# Fitting a minibinder to a GLPGLI family protein

The surface this binder covers on its target, a GLPGLI family protein from Bacteroidota, is a patchwork of helices, loops and short stretches of strand. It is rich in aromatic and aliphatic side chains, with charged residues scattered among them. The binder has 71 residues and three helices.

Target sequence: MIKKLITTTFLAFAAVLDVSAQARFFSTIRVEFEKTTSIRQLMKDLQENNSWYEQNKDRYPVSTVDQYIFIGDSTKSLFQPGKETPLDPRAWYRPVGDKNIVYTDYQRGVSISQKPVFEETFLVEDSLQKIKWKITADVRTIAGFDCRKAIGILNDSIAIFAFYTDELMVNGGPEGINGLPGMILGVGIPRLHATWFATKVEVFDVNMNKVKPATKGKKVTRTTLMKTLEAVSREWGSYGSKLLINFVI

Starting binder: RRRRRLSDIVDDFRRFLRRFTSTSRRSFFFDDDGGDNISVFFFALFMFANRNRLSISTLRALFRALFSLRR

The two are predicted to dock like this:
Amino acid sequence: MIKKLITTTFLAFAAVLDVSAQARFFSTIRVEFEKTTSIRQLMKDLQENNSWYEQNKDRYPVSTVDQYIFIGDSTKSLFQPGKETPLDPRAWYRPVGDKNIVYTDYQRGVSISQKPVFEETFLVEDSLQKIKWKITADVRTIAGFDCRKAIGILNDSIAIFAFYTDELMVNGGPEGINGLPGMILGVGIPRLHATWFATKVEVFDVNMNKVKPATKGKKVTRTTLMKTLEAVSREWGSYGSKLLINFVI
Amino acid sequence: RRRRRLSDIVDDFRRFLRRFTSTSRRSFFFDDDGGDNISVFFFALFMFANRNRLSISTLRALFRALFSLRR
Repeated sequence: MIKKLITTTFLAFAAVLDVSAQARFFSTIRVEFEKTTSIRQLMKDLQENNSWYEQNKDRYPVSTVDQYIFIGDSTKSLFQPGKETPLDPRAWYRPVGDKNIVYTDYQRGVSISQKPVFEETFLVEDSLQKIKWKITADVRTIAGFDCRKAIGILNDSIAIFAFYTDELMVNGGPEGINGLPGMILGVGIPRLHATWFATKVEVFDVNMNKVKPATKGKKVTRTTLMKTLEAVSREWGSYGSKLLINFVI
Repeated sequence: RRRRRLSDIVDDFRRFLRRFTSTSRRSFFFDDDGGDNISVFFFALFMFANRNRLSISTLRALFRALFSLRR
């Protein structure tokens, strides 16, 4: 009886180790992300009393949804627009950054982002986004993976939350968000009323050939881009400052 | 590539503003008792400029043309 119990316990332990070893060998992934931007929350934020919002809320879609593709490994990644969503006839709003193409080199610590901004396209080359993370005990399943919640501050001022999984040993996430011990499958930025959630993860036959930086646009740093945008919006006072937050990503 | 006249851009923006806000009347946005509504105007202007990929100079000219009707 004791020998049989010990043998049974050993085999169960070995089976757990085998599954764990297989999970650690996923070296490349392709992730489909869905970005949801709440149009109604954006409208509500324009006014303290919400009088215009209450009279006009039915003129807009509740939200916009944009599709993205992440392809990467532990060394580099590309995050770019995916399949175009059919236009809602009421959807005259387009989120800022809906056409961003973000390349990340984790070994060099460099981000290269092609960003259309008004008439201009910028090629933003800078270090990785700096985020001060606090990992929490909260968990949820995203795209079939067990994820842990982290709460952070982007650029020392902007609240962000993320969900990451250590089941995928790949660095990064949407929009070059990084700095957690595993793949980021969910991101939320409350001030933008925007979330990115993975809808599909592929770990076999992933083609890394297209993981290269975009090359189009005027080369700038993040600081230079923000200074350029401040010059444009200065005539608008505090309204200009409020709208510049849209370019943090 | 054809350069658009400012008056055409103003007309396009007024049409956009009406669709977005249910009005293009200047008094709705800029009268003293409509202070919160000016934030709606700036948001609409920002969205219009971004969607239509306006140049910085055109955006500033559009803003000034709209404000010249203030009086």

All structures and binding effects here are computed estimates, untested by experiment. Each trial modifies the current lead, which at first is the starting binder. Substitutions always refer to binder residues.

## 1. Phe20Trp + Ala49Tyr

Phe20, in helix 1, rests against target Trp52, Tyr60 and Trp92, while Ala49, in helix 2, touches target Phe118. Predicted affinity after these substitutions stands far below that of the current lead.

No reliable complex emerges. Both side chains grow, so crowding is plausible, but either could be responsible.

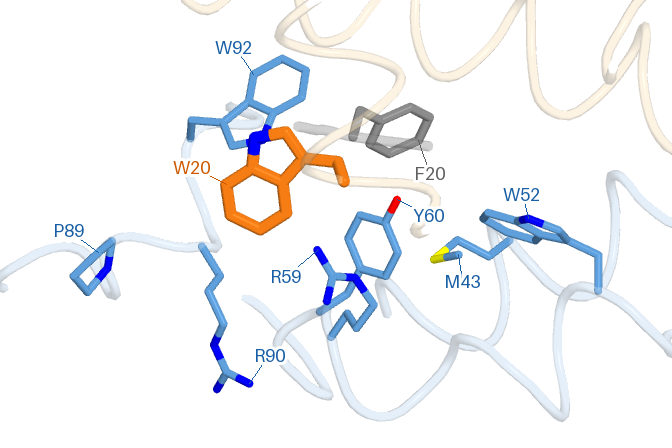
Phe20Trp near target Trp52, Tyr60 and Trp92, with the old side chain gray, the new one orange and target residues blue. The close-ups each come from a single predicted structure, whose polar contacts are dashed; the description keeps to bonds found in a majority of the models.

## 2. Phe46Met + Leu54Met

Phe46, in helix 2, sits among target Val96, Phe118, Trp236, Leu243 and Phe247. Loop residue Leu54 makes a backbone-to-backbone hydrogen bond with target Glu119. The pair is predicted to be strongly affinity-reducing.

The binder's placement becomes uncertain. Methionine is hydrophobic but flexible, and may define these sites less well.

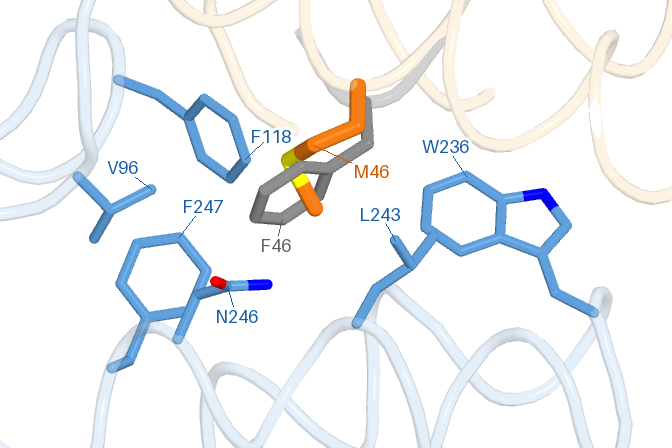
Phe46Met among target Val96, Phe118, Trp236, Leu243 and Phe247.

## 3. Arg19Leu + Phe42His

Arg19's backbone hydrogen-bonds to target Arg59, and Phe42, in helix 2, lies against target Trp236 and Tyr239. This variant is expected to fall far short of the current lead in binding.

Again there is no trustworthy pose. Polar histidine may suit that aromatic patch poorly, though its effect is not isolated.

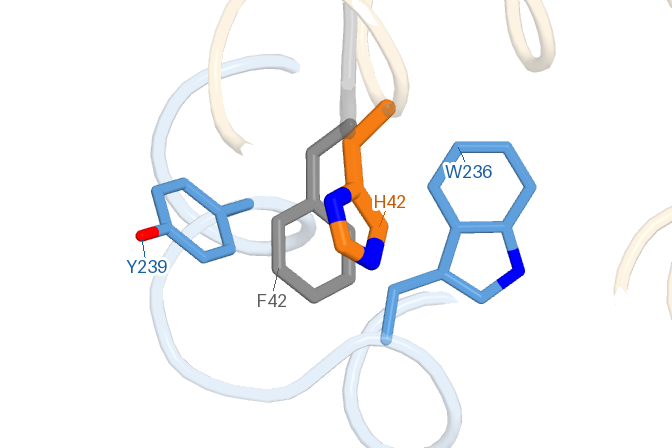
Phe42His beside target Trp236 and Tyr239.

## 4. Ala49Ile + Arg51Gly

Ala49 touches target Phe118, while Arg51, also in helix 2, only grazes target Ala91, Trp92 and Arg94. The variant's predicted binding roughly parallels that of the current lead, which stays in place.

Ile49 keeps the Phe118 contact, and Gly51 just brushes Arg94. Arg51 apparently contributes little here, and gains and losses elsewhere may cancel.

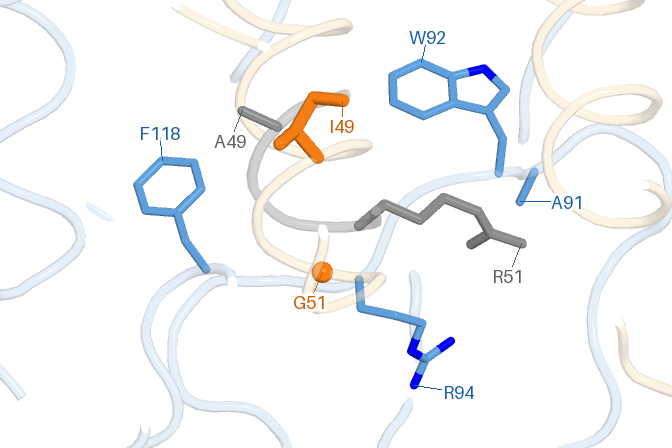
Arg51Gly and Ala49Ile with target Ala91, Trp92, Arg94 and Phe118.

## 5. Ser39Gln + Phe43Ala

In helix 2, Ser39 hydrogen-bonds to the backbone of target Leu46 and touches target Tyr239. Phe43 contacts target Leu46 and Tyr93. Swapping in this pair is predicted to leave a weaker binder.

Gln39 keeps Tyr239 but loses the hydrogen bond, and Ala43 no longer reaches Tyr93. The cost could come from either position.

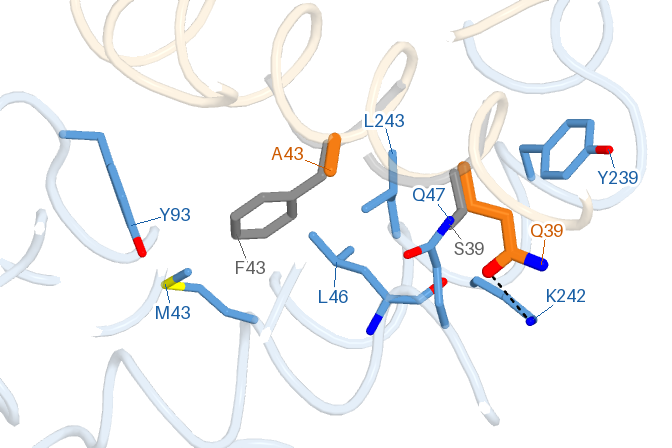
Ser39Gln and Phe43Ala near target Leu46, Tyr93 and Tyr239.

## 6. Ala49Met + Arg60Lys

Ala49 meets target Phe118, and Arg60, in helix 3, forms a salt bridge with target Glu235. Modelled affinity stands far below that of the current lead.

No convincing complex forms, leaving no contacts to explain why. Lysine preserves the charge, and isoleucine was tolerated at 49, so neither charge nor bulk alone is an obvious answer.

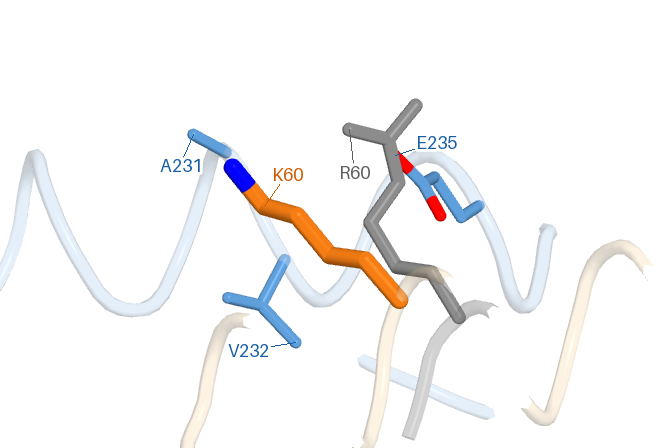
Arg60Lys near target Ala231, Val232 and Glu235.

## 7. Phe46Val + Met47Gln

Phe46 occupies the hydrophobic site around target Phe118 and Trp236, and its neighbor Met47 lies on target Tyr93. The pair is predicted to be affinity-enhancing, and the variant becomes the current lead.

Val46 gives up target Val96 but picks up Leu244. Binder Gln47 keeps Tyr93 and adds a hydrogen bond to the backbone of target Arg94. A compact side chain may seat the helix better while the amide anchors it.

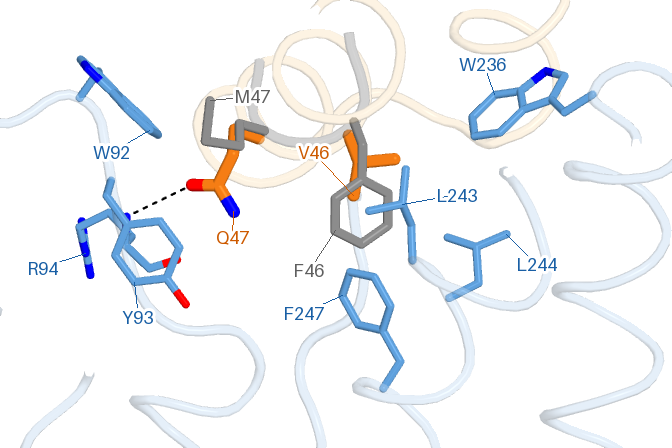
Phe46Val and Met47Gln with target Tyr93, Arg94, Trp236, Leu244 and Phe247.

## 8. Arg19Leu + Phe20Leu + Arg64Ile

In the current lead, Arg19 and Phe20 both touch target Trp92. Phe20 also contacts target Met43 and hydrogen-bonds through its backbone to target Tyr60. Arg64, in helix 3, pairs with target Glu235. The variant is expected to fall short of the current lead in binding.

Both leucines keep Trp92, but Leu20 trades Met43 and the Tyr60 bond for target Trp52. Ile64 makes no lasting contact. The lost polar interactions may account for the drop.

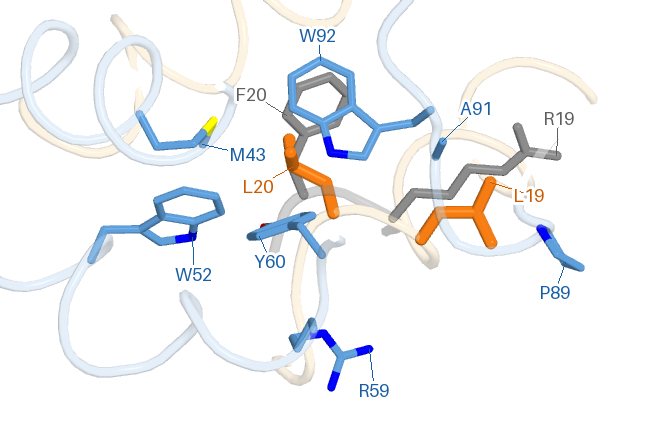
Phe20Leu and Arg19Leu near target Met43, Trp52, Tyr60 and Trp92.

## 9. Ser22Ala + Phe42Pro + Phe43Tyr

Loop residue Ser22 has a backbone hydrogen bond to target Asn56. Phe42 lies on target Trp236 and Tyr239, and Phe43 nestles among target Leu42, Met43, Leu46, Trp92, Tyr93 and Leu243. The variant's predicted binding underperforms the current lead by a wide margin.

Ala22 keeps its bond, but Pro42 loses Trp236, and Tyr43 loses Met43 and Leu243. Proline may distort helix 2, and tyrosine's hydroxyl may be unwelcome in a greasy site.

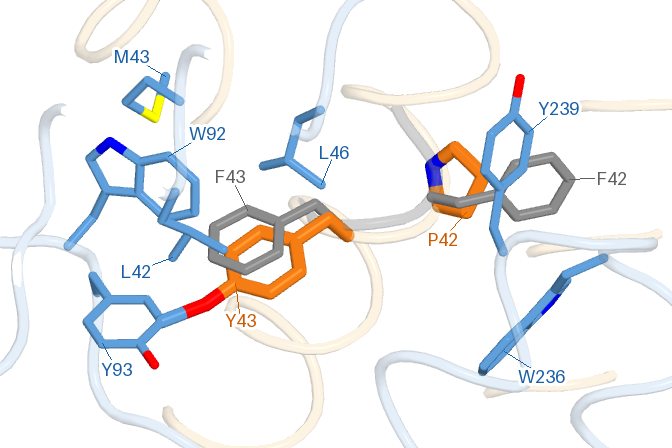
Phe43Tyr and Phe42Pro with target Met43, Leu46, Tyr93, Trp236 and Tyr239.

## 10. Ser39Gly + Asn50Gln

Ser39 touches target Leu46 and Tyr239, hydrogen-bonding to the former's backbone. Asn50, in helix 2, contacts target Phe118 and Phe247 and bonds to the Phe118 backbone. Swapping in these residues is predicted to give a stronger binder, which takes over as the current lead.

Gly39 makes only glancing contact, so serine's hydrogen bond seems dispensable. Gln50 retains asparagine's interactions and also bonds to the backbone of target Pro116. Its extra reach plausibly helps, though the pair is only assessed together.

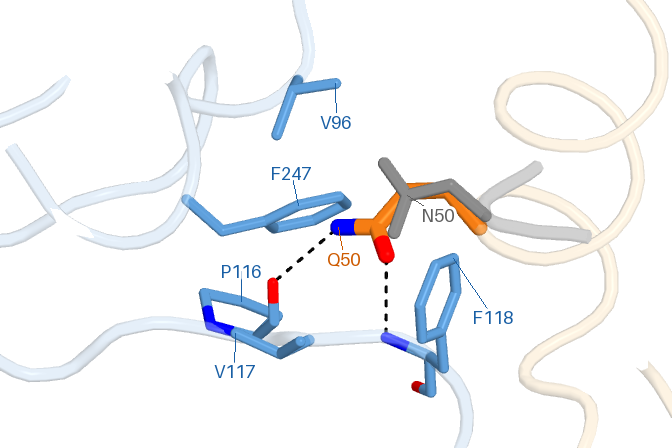
Asn50Gln beside target Pro116, Phe118 and Phe247.

## 11. Phe42Ile + Leu59Ile + Phe63Tyr

All of these positions touch target Trp236: Phe42 from helix 2, Leu59 and Phe63 from helix 3. Phe42 also meets target Tyr239, and Leu59 target Phe118. Predicted affinity stands above that of the current lead, and these substitutions are carried forward.

Ile42 adds target Leu243, and Ile59 adds target Val232. Tyr63 lies against target Glu235 and hydrogen-bonds to its backbone. The likely benefit is fuller packing around Trp236, with a polar anchor at its edge.

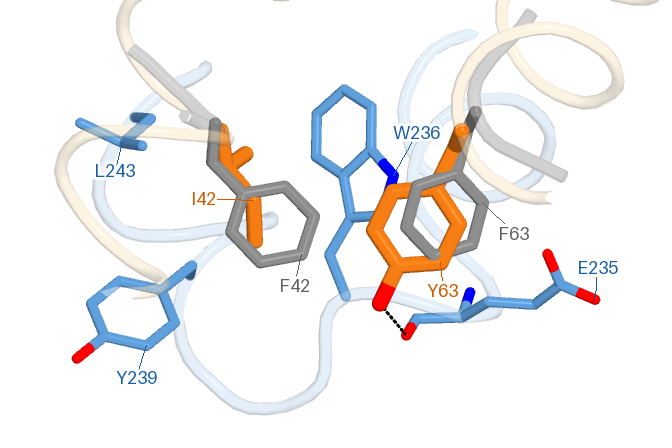
Phe42Ile and Phe63Tyr with target Glu235, Trp236, Tyr239 and Leu243.

## 12. Gly35Arg + Phe43Ala + Leu45Ile

Loop residue Gly35 has no stable target contact. Phe43 touches target Leu42, Met43, Leu46, Tyr93 and Leu243, and Leu45, in helix 2, touches target Trp236. The combination is predicted to be about affinity-neutral and is not adopted.

Neither Arg35 nor Ile45 engages the target steadily, and Ala43 keeps only Tyr93 and Leu243. New packing elsewhere, including binder Val40 on target Trp52, may compensate. Phe43 seems less essential than its contacts suggest.

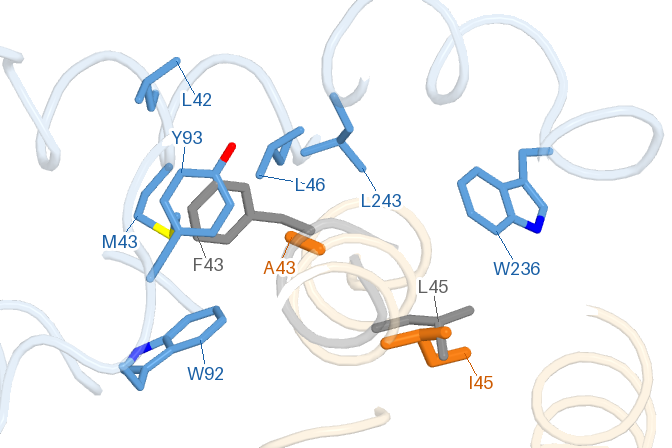
Phe43Ala and Leu45Ile near target Leu46, Tyr93, Trp236 and Leu243.

## 13. Asp36Trp + Val46Met + Ser55Lys

In the binder's loops, Asp36 sits near the like-charged target Glu48, and Ser55 touches target Glu119. Val46 now contacts target Val96, Phe118, Trp236 and Leu244. The variant is expected to bind less well than the current lead.

Trp36 finds no steady partner, and Lys55 touches Glu119 without a salt bridge. Met46 keeps Trp236 but exchanges valine's other partners for target Leu243 and Phe247. Together with trial 2, this suggests methionine fits poorly here.

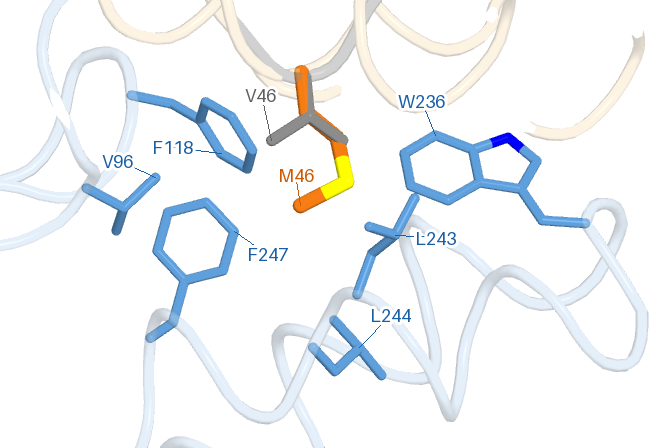
Val46Met among target Val96, Phe118, Trp236, Leu243 and Phe247.

## 14. Asp36Thr + Gln50Arg

Asp36 lies close to target Glu48. Gln50 packs against target Val96, Phe118 and Phe247 and bonds to the backbones of Pro116 and Phe118. The variant's modelled binding underperforms the current lead.

Thr36 touches Glu48 without the charge repulsion. Arg50 bonds instead to the backbones of target Arg94 and Pro95 and forms a salt bridge with target Asp98. These gains apparently fail to replace glutamine's interactions and binder Phe20's hold on target Tyr60, which is also lost.

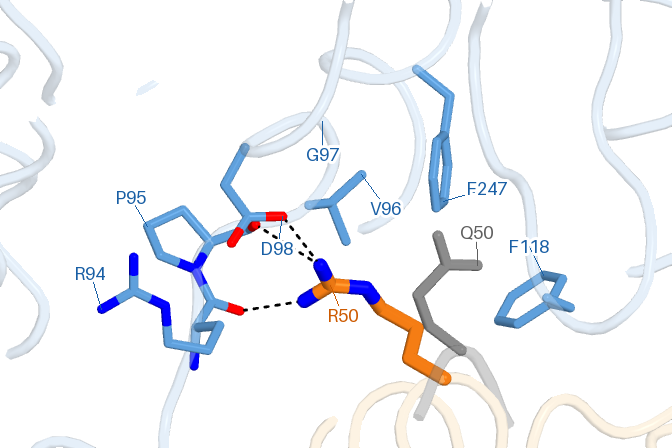
Gln50Arg near target Arg94, Pro95, Asp98, Phe118 and Phe247.

## 15. Leu45Tyr + Leu54Arg + Ile59Leu

Leu45 touches target Trp236, Leu54 pairs its backbone with target Glu119, and Ile59 contacts target Phe118, Val232 and Trp236. Swapping in this set is predicted to leave a much weaker binder.

The model yields no dependable pose. Leucine at 59 was compatible with earlier leads, so suspicion falls on the bulky Tyr45 or the charged Arg54.

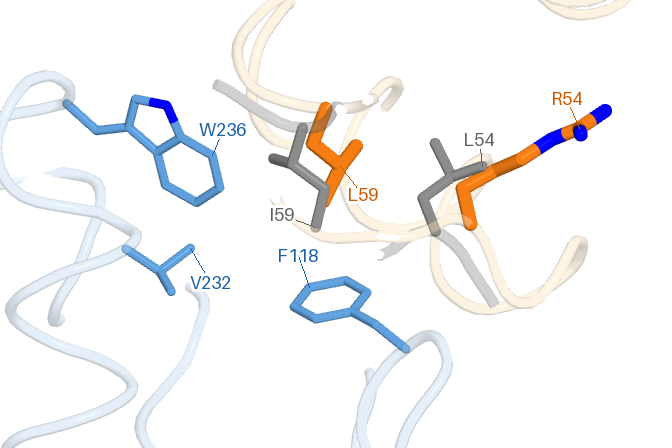
Ile59Leu and Leu54Arg near target Phe118, Val232 and Trp236.

## What this target wants from a binder

The best design overall comes from trial 11 and carries Ser39Gly + Phe42Ile + Phe46Val + Met47Gln + Asn50Gln + Leu59Ile + Phe63Tyr. Its interface is modelled with confidence, and it is predicted to bind far better than the starting binder.

Final binder: RRRRRLSDIVDDFRRFLRRFTSTSRRSFFFDDDGGDNIGVFIFALVQFAQRNRLSISTIRALYRALFSLRR

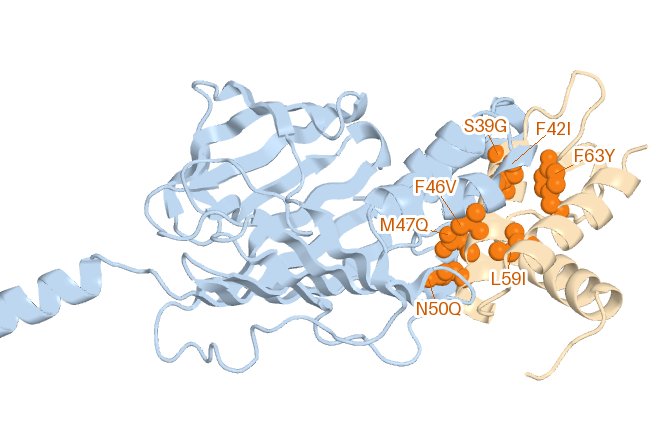
The final complex, with the target pale blue, the binder pale orange and side chains that differ from the start as orange spheres.

The predictions favor compact, branched hydrophobic residues at binder positions 42, 46 and 59, gathered around target Trp236 and nearby Phe118. Around that core, they favor neutral polar side chains that reach the target's backbone: Gln47 to Arg94, Gln50 to Pro116 and Phe118, and Tyr63 to Glu235. The best design also has glycine at 39 and retains Phe20 against target Tyr60, Leu54 beside target Glu119, and Arg64 paired with target Glu235.

The predictions argue against histidine or proline at 42, methionine at 46, arginine at 50, and replacing Phe20 or Leu54. Because every trial combines substitutions, these preferences are inferences about each position rather than isolated effects.